Antibody Fv variants against phosphoribosyl-AMP cyclohydrolase

The target is phosphoribosyl-AMP cyclohydrolase from Hyphomicrobiales.

Target sequence: MSMRNDQATASSEAAIEETRDFRPRFNEAGLLPCITQDAESGDVLMMAWMNREAVDLTLATGEVHYFSRSRNSLWKKGETSGAIQKLIELRIDCDQDCLLARVAVADRARTCHTGRGDCFYRIAEATPDGLRLRMRD

Starting Fv, with VH and VL each numbered sequentially: VH: EVQLVQSGAEVKKPGSSVKVSCKASGGTFSEYVLSWVRQAPGQGLEWMGVINILFGFTNYAQKFQGRVTITADESTSTAYMELSSLRSEDTAVYYCARLDTSSIELDSWGQGTLVTVSS VL: NFMLTQPHSVSESPGKTVTISCTRSSGSIDSQFLQWYQQRPGSAPTTVIYEGSKRPSGVPDRFSGSIDSSSNSASLTISGLKTEDEADYYCQSLDTSLIELVFGGGTKLTVL

Predicted starting complex, target first:
Amino acid sequence: MSMRNDQATASSEAAIEETRDFRPRFNEAGLLPCITQDAESGDVLMMAWMNREAVDLTLATGEVHYFSRSRNSLWKKGETSGAIQKLIELRIDCDQDCLLARVAVADRARTCHTGRGDCFYRIAEATPDGLRLRMRD
Amino acid sequence: EVQLVQSGAEVKKPGSSVKVSCKASGGTFSEYVLSWVRQAPGQGLEWMGVINILFGFTNYAQKFQGRVTITADESTSTAYMELSSLRSEDTAVYYCARLDTSSIELDSWGQGTLVTVSS
Amino acid sequence: NFMLTQPHSVSESPGKTVTISCTRSSGSIDSQFLQWYQQRPGSAPTTVIYEGSKRPSGVPDRFSGSIDSSSNSASLTISGLKTEDEADYYCQSLDTSLIELVFGGGTKLTVL
Repeated sequence: MSMRNDQATASSEAAIEETRDFRPRFNEAGLLPCITQDAESGDVLMMAWMNREAVDLTLATGEVHYFSRSRNSLWKKGETSGAIQKLIELRIDCDQDCLLARVAVADRARTCHTGRGDCFYRIAEATPDGLRLRMRD
Repeated sequence: EVQLVQSGAEVKKPGSSVKVSCKASGGTFSEYVLSWVRQAPGQGLEWMGVINILFGFTNYAQKFQGRVTITADESTSTAYMELSSLRSEDTAVYYCARLDTSSIELDSWGQGTLVTVSS
Repeated sequence: NFMLTQPHSVSESPGKTVTISCTRSSGSIDSQFLQWYQQRPGSAPTTVIYEGSKRPSGVPDRFSGSIDSSSNSASLTISGLKTEDEADYYCQSLDTSLIELVFGGGTKLTVL
């Protein structure tokens, strides 16, 4: 007897996956992960954390800001180096606990402090000696 | 060189609304981040709110939440600030200013618009 | 949220040096978001210092800014005072919890 499916469906407009409301689900530390993607190539560049202030400042300025847990402060990627991440589009995942920032970057090679165009340059692979890392290069 | 030219002075009655315009030139209007700041006679500067035009993002000072609306019209390169339910203490010069996204500095200001609210 | 407190007025003779303070009431003062504006009568403000100590193009090097973490304050220092420096001066910062710009109360500089 599935007679109340209509009422459950009607109440699903408040469901996190279907609402048009921006309701980001920050973790217990008040943080939300942000995956940053090159808008032109589609490559994932890095992941870092945002608090609500970082999200709002990113939208207010159009330049991506993160929250550093170790410094307990906001920071803007590339502020010193000049490799600013200019926001093209901000997306949120289905249960609103992860952001995707699509960006333009003038100097892609400065994305990672190691001189690489992204921070995901190592591949985890199984070996007879256990899990090891290989440089993707 | 960004230039911000505001609408002329206005005299308003208590309880009415005022809408001040700010026409921008000297760049790509959609990339502007604009703030509104007011200054009552003989008083200091008071921030009212901001708009990022490209994303349509607005944020208002808590004091003005519910009374202020900031909008932009890209076809005319003009931003607007509307303040409703006017009182005599809303008599002030109203400025629009461009926010520098790096320093969070107001680096270019309009000439100001005097709004006088009197019975 | 926080307040920025400035002296109401300061005065000094031409050629001398003046320092205007800006004290943050709570939370640590941050040079990253600290500006100083000059406002002459009848005119809009103009920036004299941004990011705590940097000068915009066209601002003389006799204008300088600094931060003192121990007193949680910023200072604007004007050396070699000129009569044209007579103006109101405002500090400004960012309240990151509200994403609001916060101004100090302003300081009237008189050059006698």

Every structure and every effect on binding described here comes from computation, not from experiment.

Variant 1. The mutations are VH Ser102 to Pro, VL Gln32 to Asp and VL Gly52 to Ala. The serine, in CDR-H3, grazes target Glu63 and Lys76, the CDR-L1 glutamine grazes target Glu79, and the CDR-L2 glycine makes no lasting contact. The set is predicted to weaken binding and is not kept. No reliable complex emerges. Proline may distort CDR-H3, but its effect cannot be separated from the others.

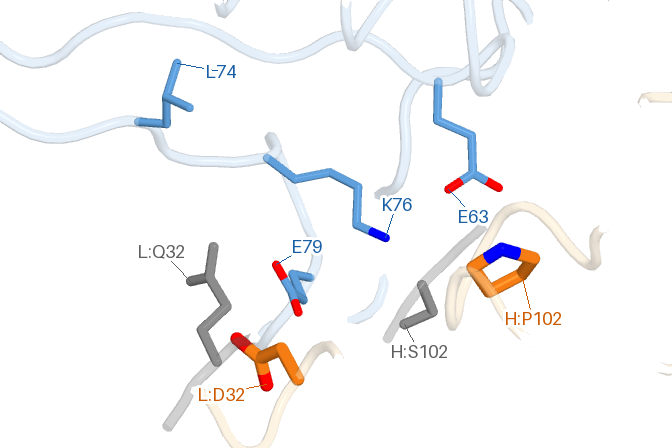
VH Ser102 to Pro and VL Gln32 to Asp, with old side chains gray, new ones orange, and target Glu63, Leu74, Lys76 and Glu79 blue. The close-ups each come from a single predicted structure, whose polar contacts are dashed; a bond that most other predictions lack is treated as absent in the text.

Variant 2. VH Phe57 to Tyr accompanies VH Thr101 to Val and VH Ser102 to Pro. The CDR-H2 phenylalanine rests on target Asp56, Leu59 and Ala60, while the threonine meets target Thr61 and hydrogen-bonds to Glu63. Taken together, the mutations appear to disfavor modelled binding and are dropped. The binding geometry is uncertain, though the proline shared with variant 1 is a plausible cause.

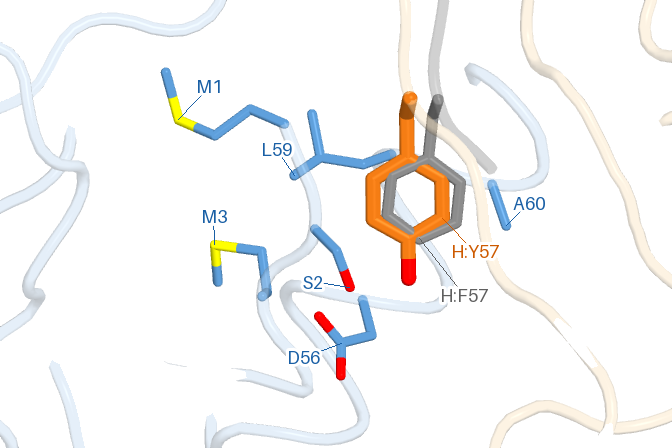
VH Phe57 to Tyr, with target Met1, Ser2, Met3, Asp56, Leu59 and Ala60.

Variant 3. This combines VH Asn52 to Met, VL Glu51 to Asp and VL Leu94 to Ile. The CDR-H2 asparagine hydrogen-bonds to the backbone of target Leu59 and Ala60. The glutamate has no steady partner, and the leucine brushes target Leu57. This binder is predicted to stick less well than the parent sequence, which stands. No dependable structure results, but methionine cannot reproduce the amide's hydrogen bonds, which may contribute.

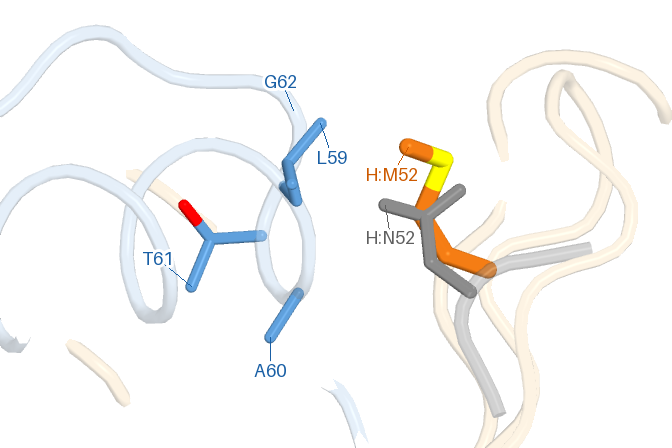
VH Asn52 to Met, with target Leu59, Ala60, Thr61 and Gly62.

Variant 4. VH Ser102 to Thr alone alters the residue that skims target Glu63 and Lys76. The variant is expected to associate about as readily as the parent sequence and is not adopted. Threonine makes a backbone hydrogen bond with target Lys76. Being small and hydroxyl-bearing, it probably fills much the same role as serine.

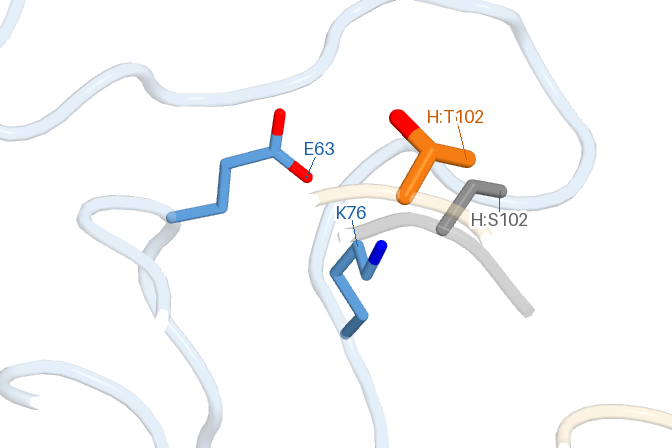
VH Ser102 to Thr, with target Glu63 and Lys76.

Variant 5. VH Phe57 to Tyr, by itself, adds a hydroxyl to the ring lying on target helix residues Asp56, Leu59 and Ala60. The variant wins on predicted affinity and becomes the parent sequence. Tyrosine touches the same residues, so the contacts do not explain the gain, although a hydroxyl may suit the nearby carboxylate. The loss in variant 2 therefore probably arises in CDR-H3.

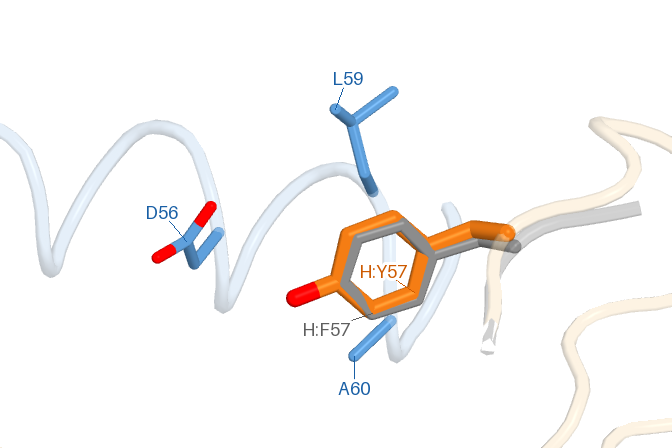
VH Phe57 to Tyr, with target Asp56, Leu59 and Ala60.

Variant 6. VH Val33 to Ala is paired with VH Phe55 to Leu. The CDR-H1 valine lightly touches target Ala60 and Thr61, and the CDR-H2 phenylalanine covers target strand residues Leu87 and Ile88. The pair greatly weakens computed binding and is discarded. The Fv cannot be placed with confidence. Both side chains shrink, so poorer hydrophobic packing is a reasonable guess.

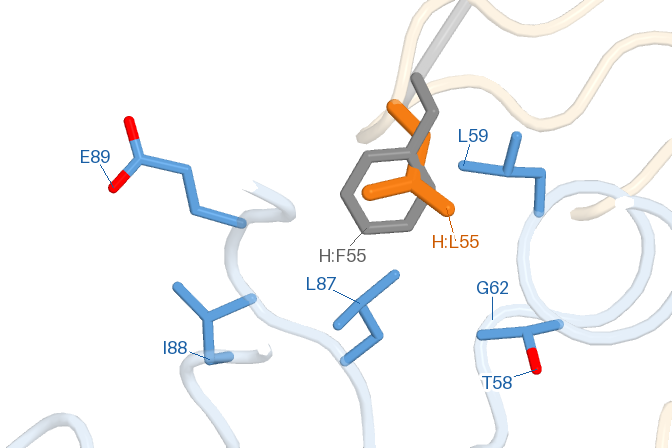
VH Phe55 to Leu, with target Leu59, Leu87, Ile88 and their neighbors.

Variant 7. The mutations are VH Thr101 to Val, VH Ser102 to Pro and VL Asp30 to Gly. In the current parent sequence, the threonine engages target Thr61 and Glu63, both VH residues make backbone hydrogen bonds with target Lys76, and the aspartate has no stable contact. Together, the changes appear to disfavor predicted binding strongly, and none is kept. No trustworthy complex results, and suspicion again falls on a CDR-H3 loop constrained by VH Pro102.

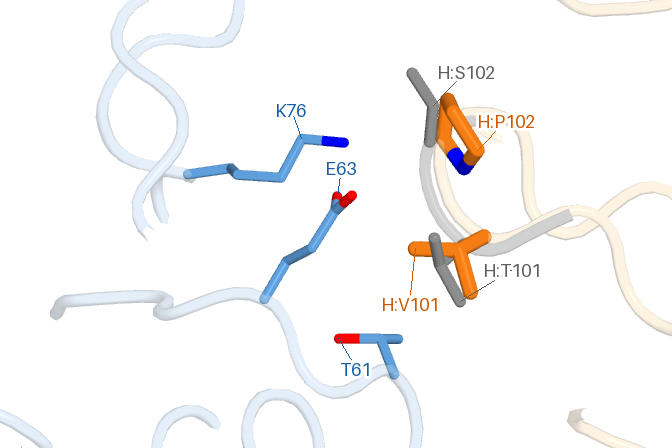
VH Thr101 to Val and VH Ser102 to Pro, with target Thr61, Glu63 and Lys76.

Variant 8. VH Phe55 to Met comes with VH Ile104 to Gln. The ring sits on target Leu87 and Ile88, while the CDR-H3 isoleucine just reaches target Thr61. This binder is expected to stick far less well than the parent sequence and is set aside. Its placement is unresolved. Flexible methionine may substitute poorly for a flat ring, though the polar glutamine could also be responsible.

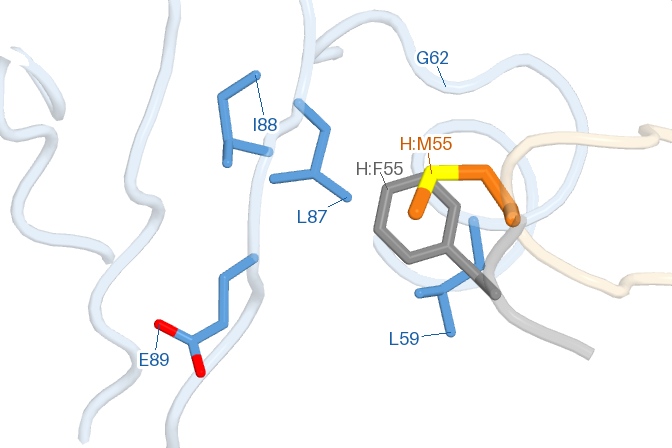
VH Phe55 to Met, with target Leu59, Gly62, Leu87, Ile88 and Glu89.

Variant 9. VH Asn52 to Ser and VH Ser102 to Trp change residues that hydrogen-bond, respectively, with the target backbone at Leu59 and Ala60 and with target Lys76. The variant is predicted to associate far less readily than the parent sequence, which is retained. No clear binding mode emerges. The new serine may be too short to reach the target backbone, or the tryptophan too bulky for its site.

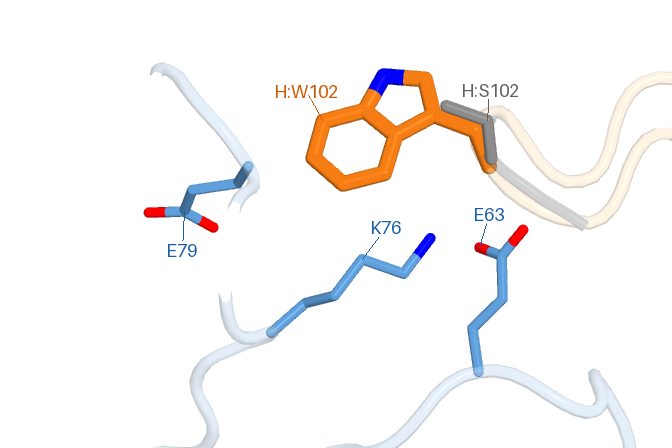
VH Ser102 to Trp, with target Glu63, Lys76 and Glu79.

Variant 10. VH Leu54 to Lys is combined with VH Thr101 to Pro. The CDR-H2 leucine grazes target Leu87, and the threonine lies against target Thr61 and Glu63, with hydrogen bonds to Glu63 and Lys76. The variant wins on modelled affinity, and both mutations carry forward. Lysine now leans on target Ile88, while proline keeps the threonine's packing without its hydrogen bonds. The lysine's aliphatic stem or a usefully stiffened CDR-H3 could account for the gain, but neither is tested alone.

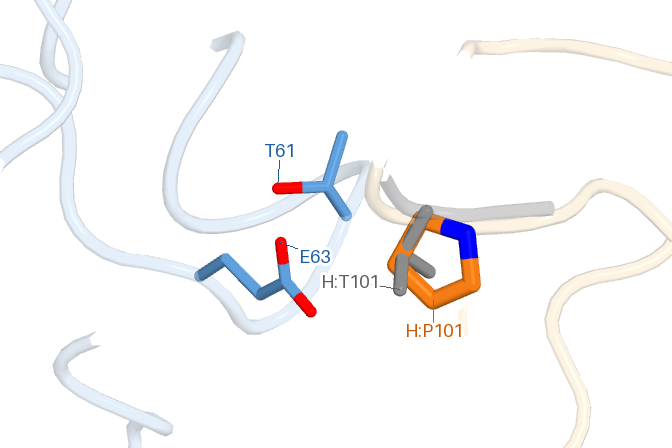
VH Thr101 to Pro, with target Thr61 and Glu63.

Variant 11. The mutations are VH Ser102 to Gln and VL Ile99 to Lys. The serine hydrogen-bonds with target Lys76, and the CDR-L3 isoleucine lies along target helix residues Glu53, Asp56 and Leu57. The pair sharply weakens predicted binding and is dropped. New contacts cannot be assigned reliably. Lost packing or disturbed hydrogen bonding may outweigh any attraction between lysine and the acidic helix.

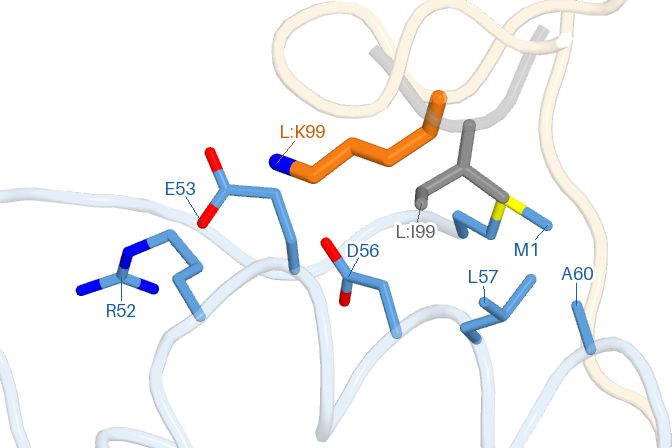
VL Ile99 to Lys, with target Glu53, Asp56, Leu57 and their neighbors.

Variant 12. VL Gln32 to Asp and VL Gly52 to Ala return as a pair. The glutamine now touches and hydrogen-bonds to target Glu79, while the glycine remains unengaged. On its own, the pair appears neutral for computed binding, and the parent sequence stands. Aspartate brings a like charge near target Glu79, and alanine finds no partner. That contact thus seems to matter little, which further implicates the proline in variant 1.

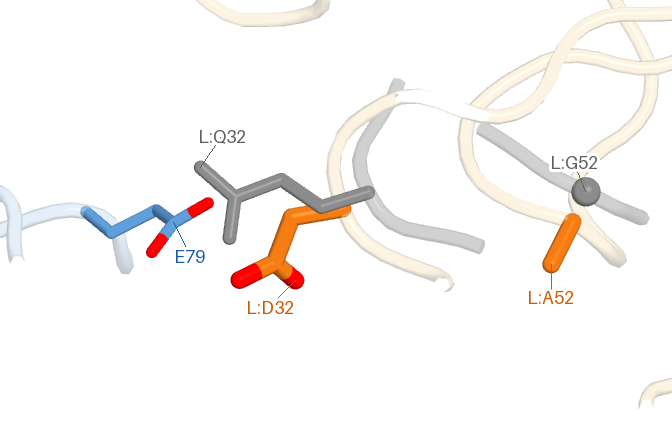
VL Gln32 to Asp and VL Gly52 to Ala, with target Glu79.

Variant 13. VL Ile99 to Asn alone replaces the side chain resting on target Glu53, Asp56 and Leu57. This binder is predicted to stick less well than the parent sequence, so isoleucine stays. Asparagine only skims target Asp56, Leu57 and Ala60. Despite its acidic residues, this face of the helix apparently prefers a nonpolar partner here.

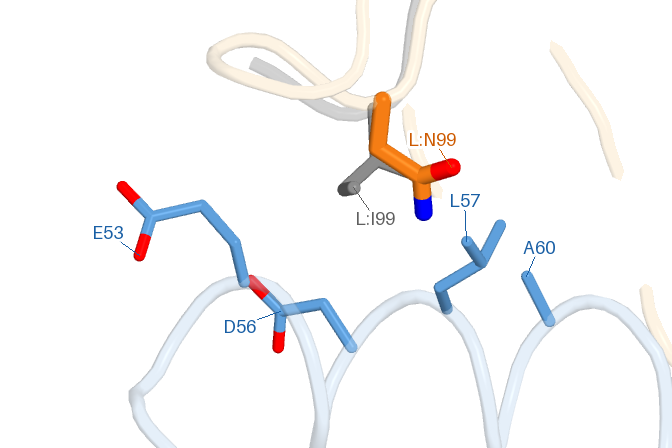
VL Ile99 to Asn, with target Glu53, Asp56, Leu57 and Ala60.

Variant 14. This combines VH Asn59 to Leu in CDR-H2, VL Phe33 to Pro in CDR-L1 and VL Ser97 to Lys in CDR-L3. The first two lack steady contacts, and the serine brushes target Glu53. The variant is expected to associate more readily and becomes the parent sequence. Leucine settles against target Asp56 and Ala60, proline stays unengaged, and lysine merely brushes target Glu53. Packing is lost between VL Gln32 and target Glu79 and between VL Ile99 and target Asp56. The leucine's coverage of the helix may help, but no mutation is isolated.

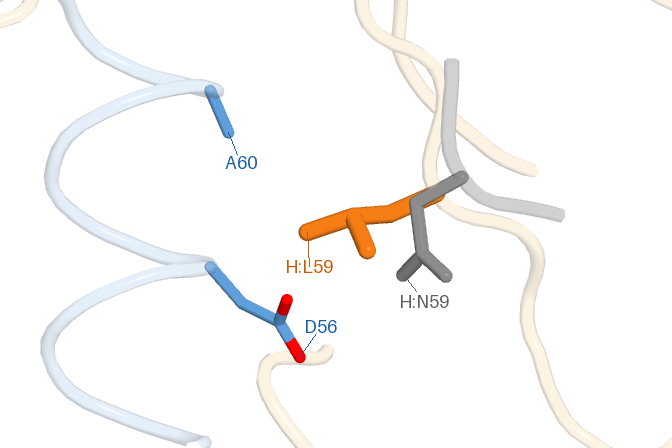
VH Asn59 to Leu, with target Asp56 and Ala60.

Variant 15. The mutations are VH Asn52 to Tyr, VH Phe55 to Arg and VL Leu94 to Phe. The asparagine hydrogen-bonds to the target backbone, the phenylalanine covers target Leu87 and Ile88, and the leucine now presses on target Leu57. Against the parent sequence, the variant loses heavily on predicted affinity and is discarded. No reliable complex is obtained. Lost hydrogen bonds, crowding and a charge on a hydrophobic patch are all possible causes.

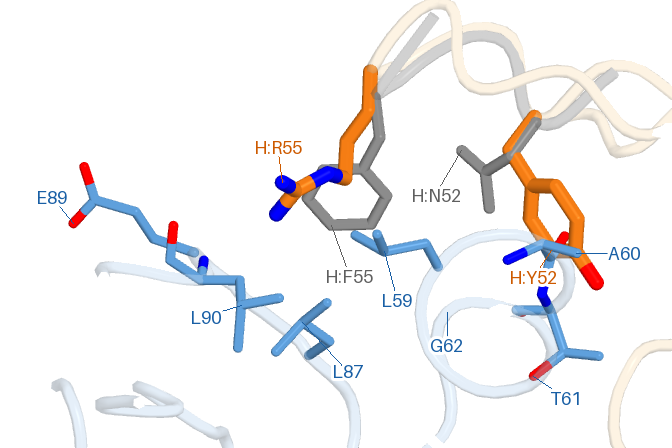
VH Phe55 to Arg and VH Asn52 to Tyr, laid onto the parent's pose, with target Leu59, Ala60, Leu87 and their neighbors.

The best design is variant 14, which is predicted to bind far better than the start, with moderate confidence in its modelled interface. It carries VH Lys54, Tyr57, Leu59 and Pro101, and VL Pro33 and Lys97.

Final sequence: VH: EVQLVQSGAEVKKPGSSVKVSCKASGGTFSEYVLSWVRQAPGQGLEWMGVINIKFGYTLYAQKFQGRVTITADESTSTAYMELSSLRSEDTAVYYCARLDPSSIELDSWGQGTLVTVSS VL: NFMLTQPHSVSESPGKTVTISCTRSSGSIDSQPLQWYQQRPGSAPTTVIYEGSKRPSGVPDRFSGSIDSSSNSASLTISGLKTEDEADYYCQSLDTKLIELVFGGGTKLTVL

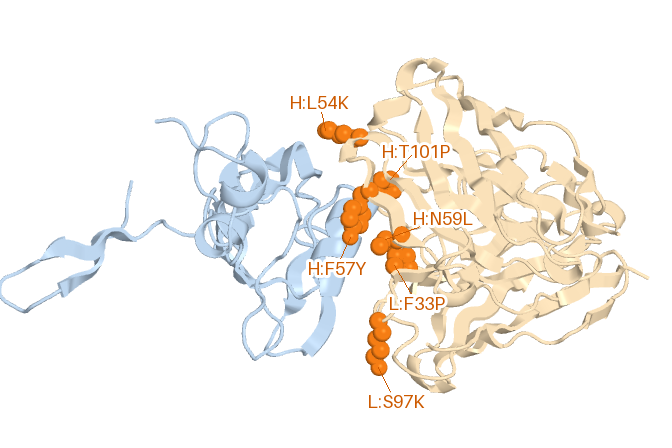
The final complex, with the target pale blue, the binder pale orange and side chains that differ from the start as orange spheres.

The predictions favor a binder that covers the target helix from Glu53 to Thr61 with largely nonpolar side chains: VH Tyr57, Leu59 and Pro101, and VL Leu94 and Ile99. Tyrosine is preferred to phenylalanine at VH 57, and in the final model it hydrogen-bonds to target Asp56. On the strands, VH Phe55 supplies a ring for target Leu87 and Ile88, and VL Thr96 meets target Leu74. Polar links run from the VH Asn52 amide to the target backbone, from the small VH Ser102 to target Lys76, and from VH Glu31 to target Lys86, a salt bridge that no variant tests.

The predictions disfavor a polar residue at VL 99. They also argue against replacing VH Asn52 or Phe55, and against proline or a large side chain at VH 102, although that evidence comes entirely from combined mutations.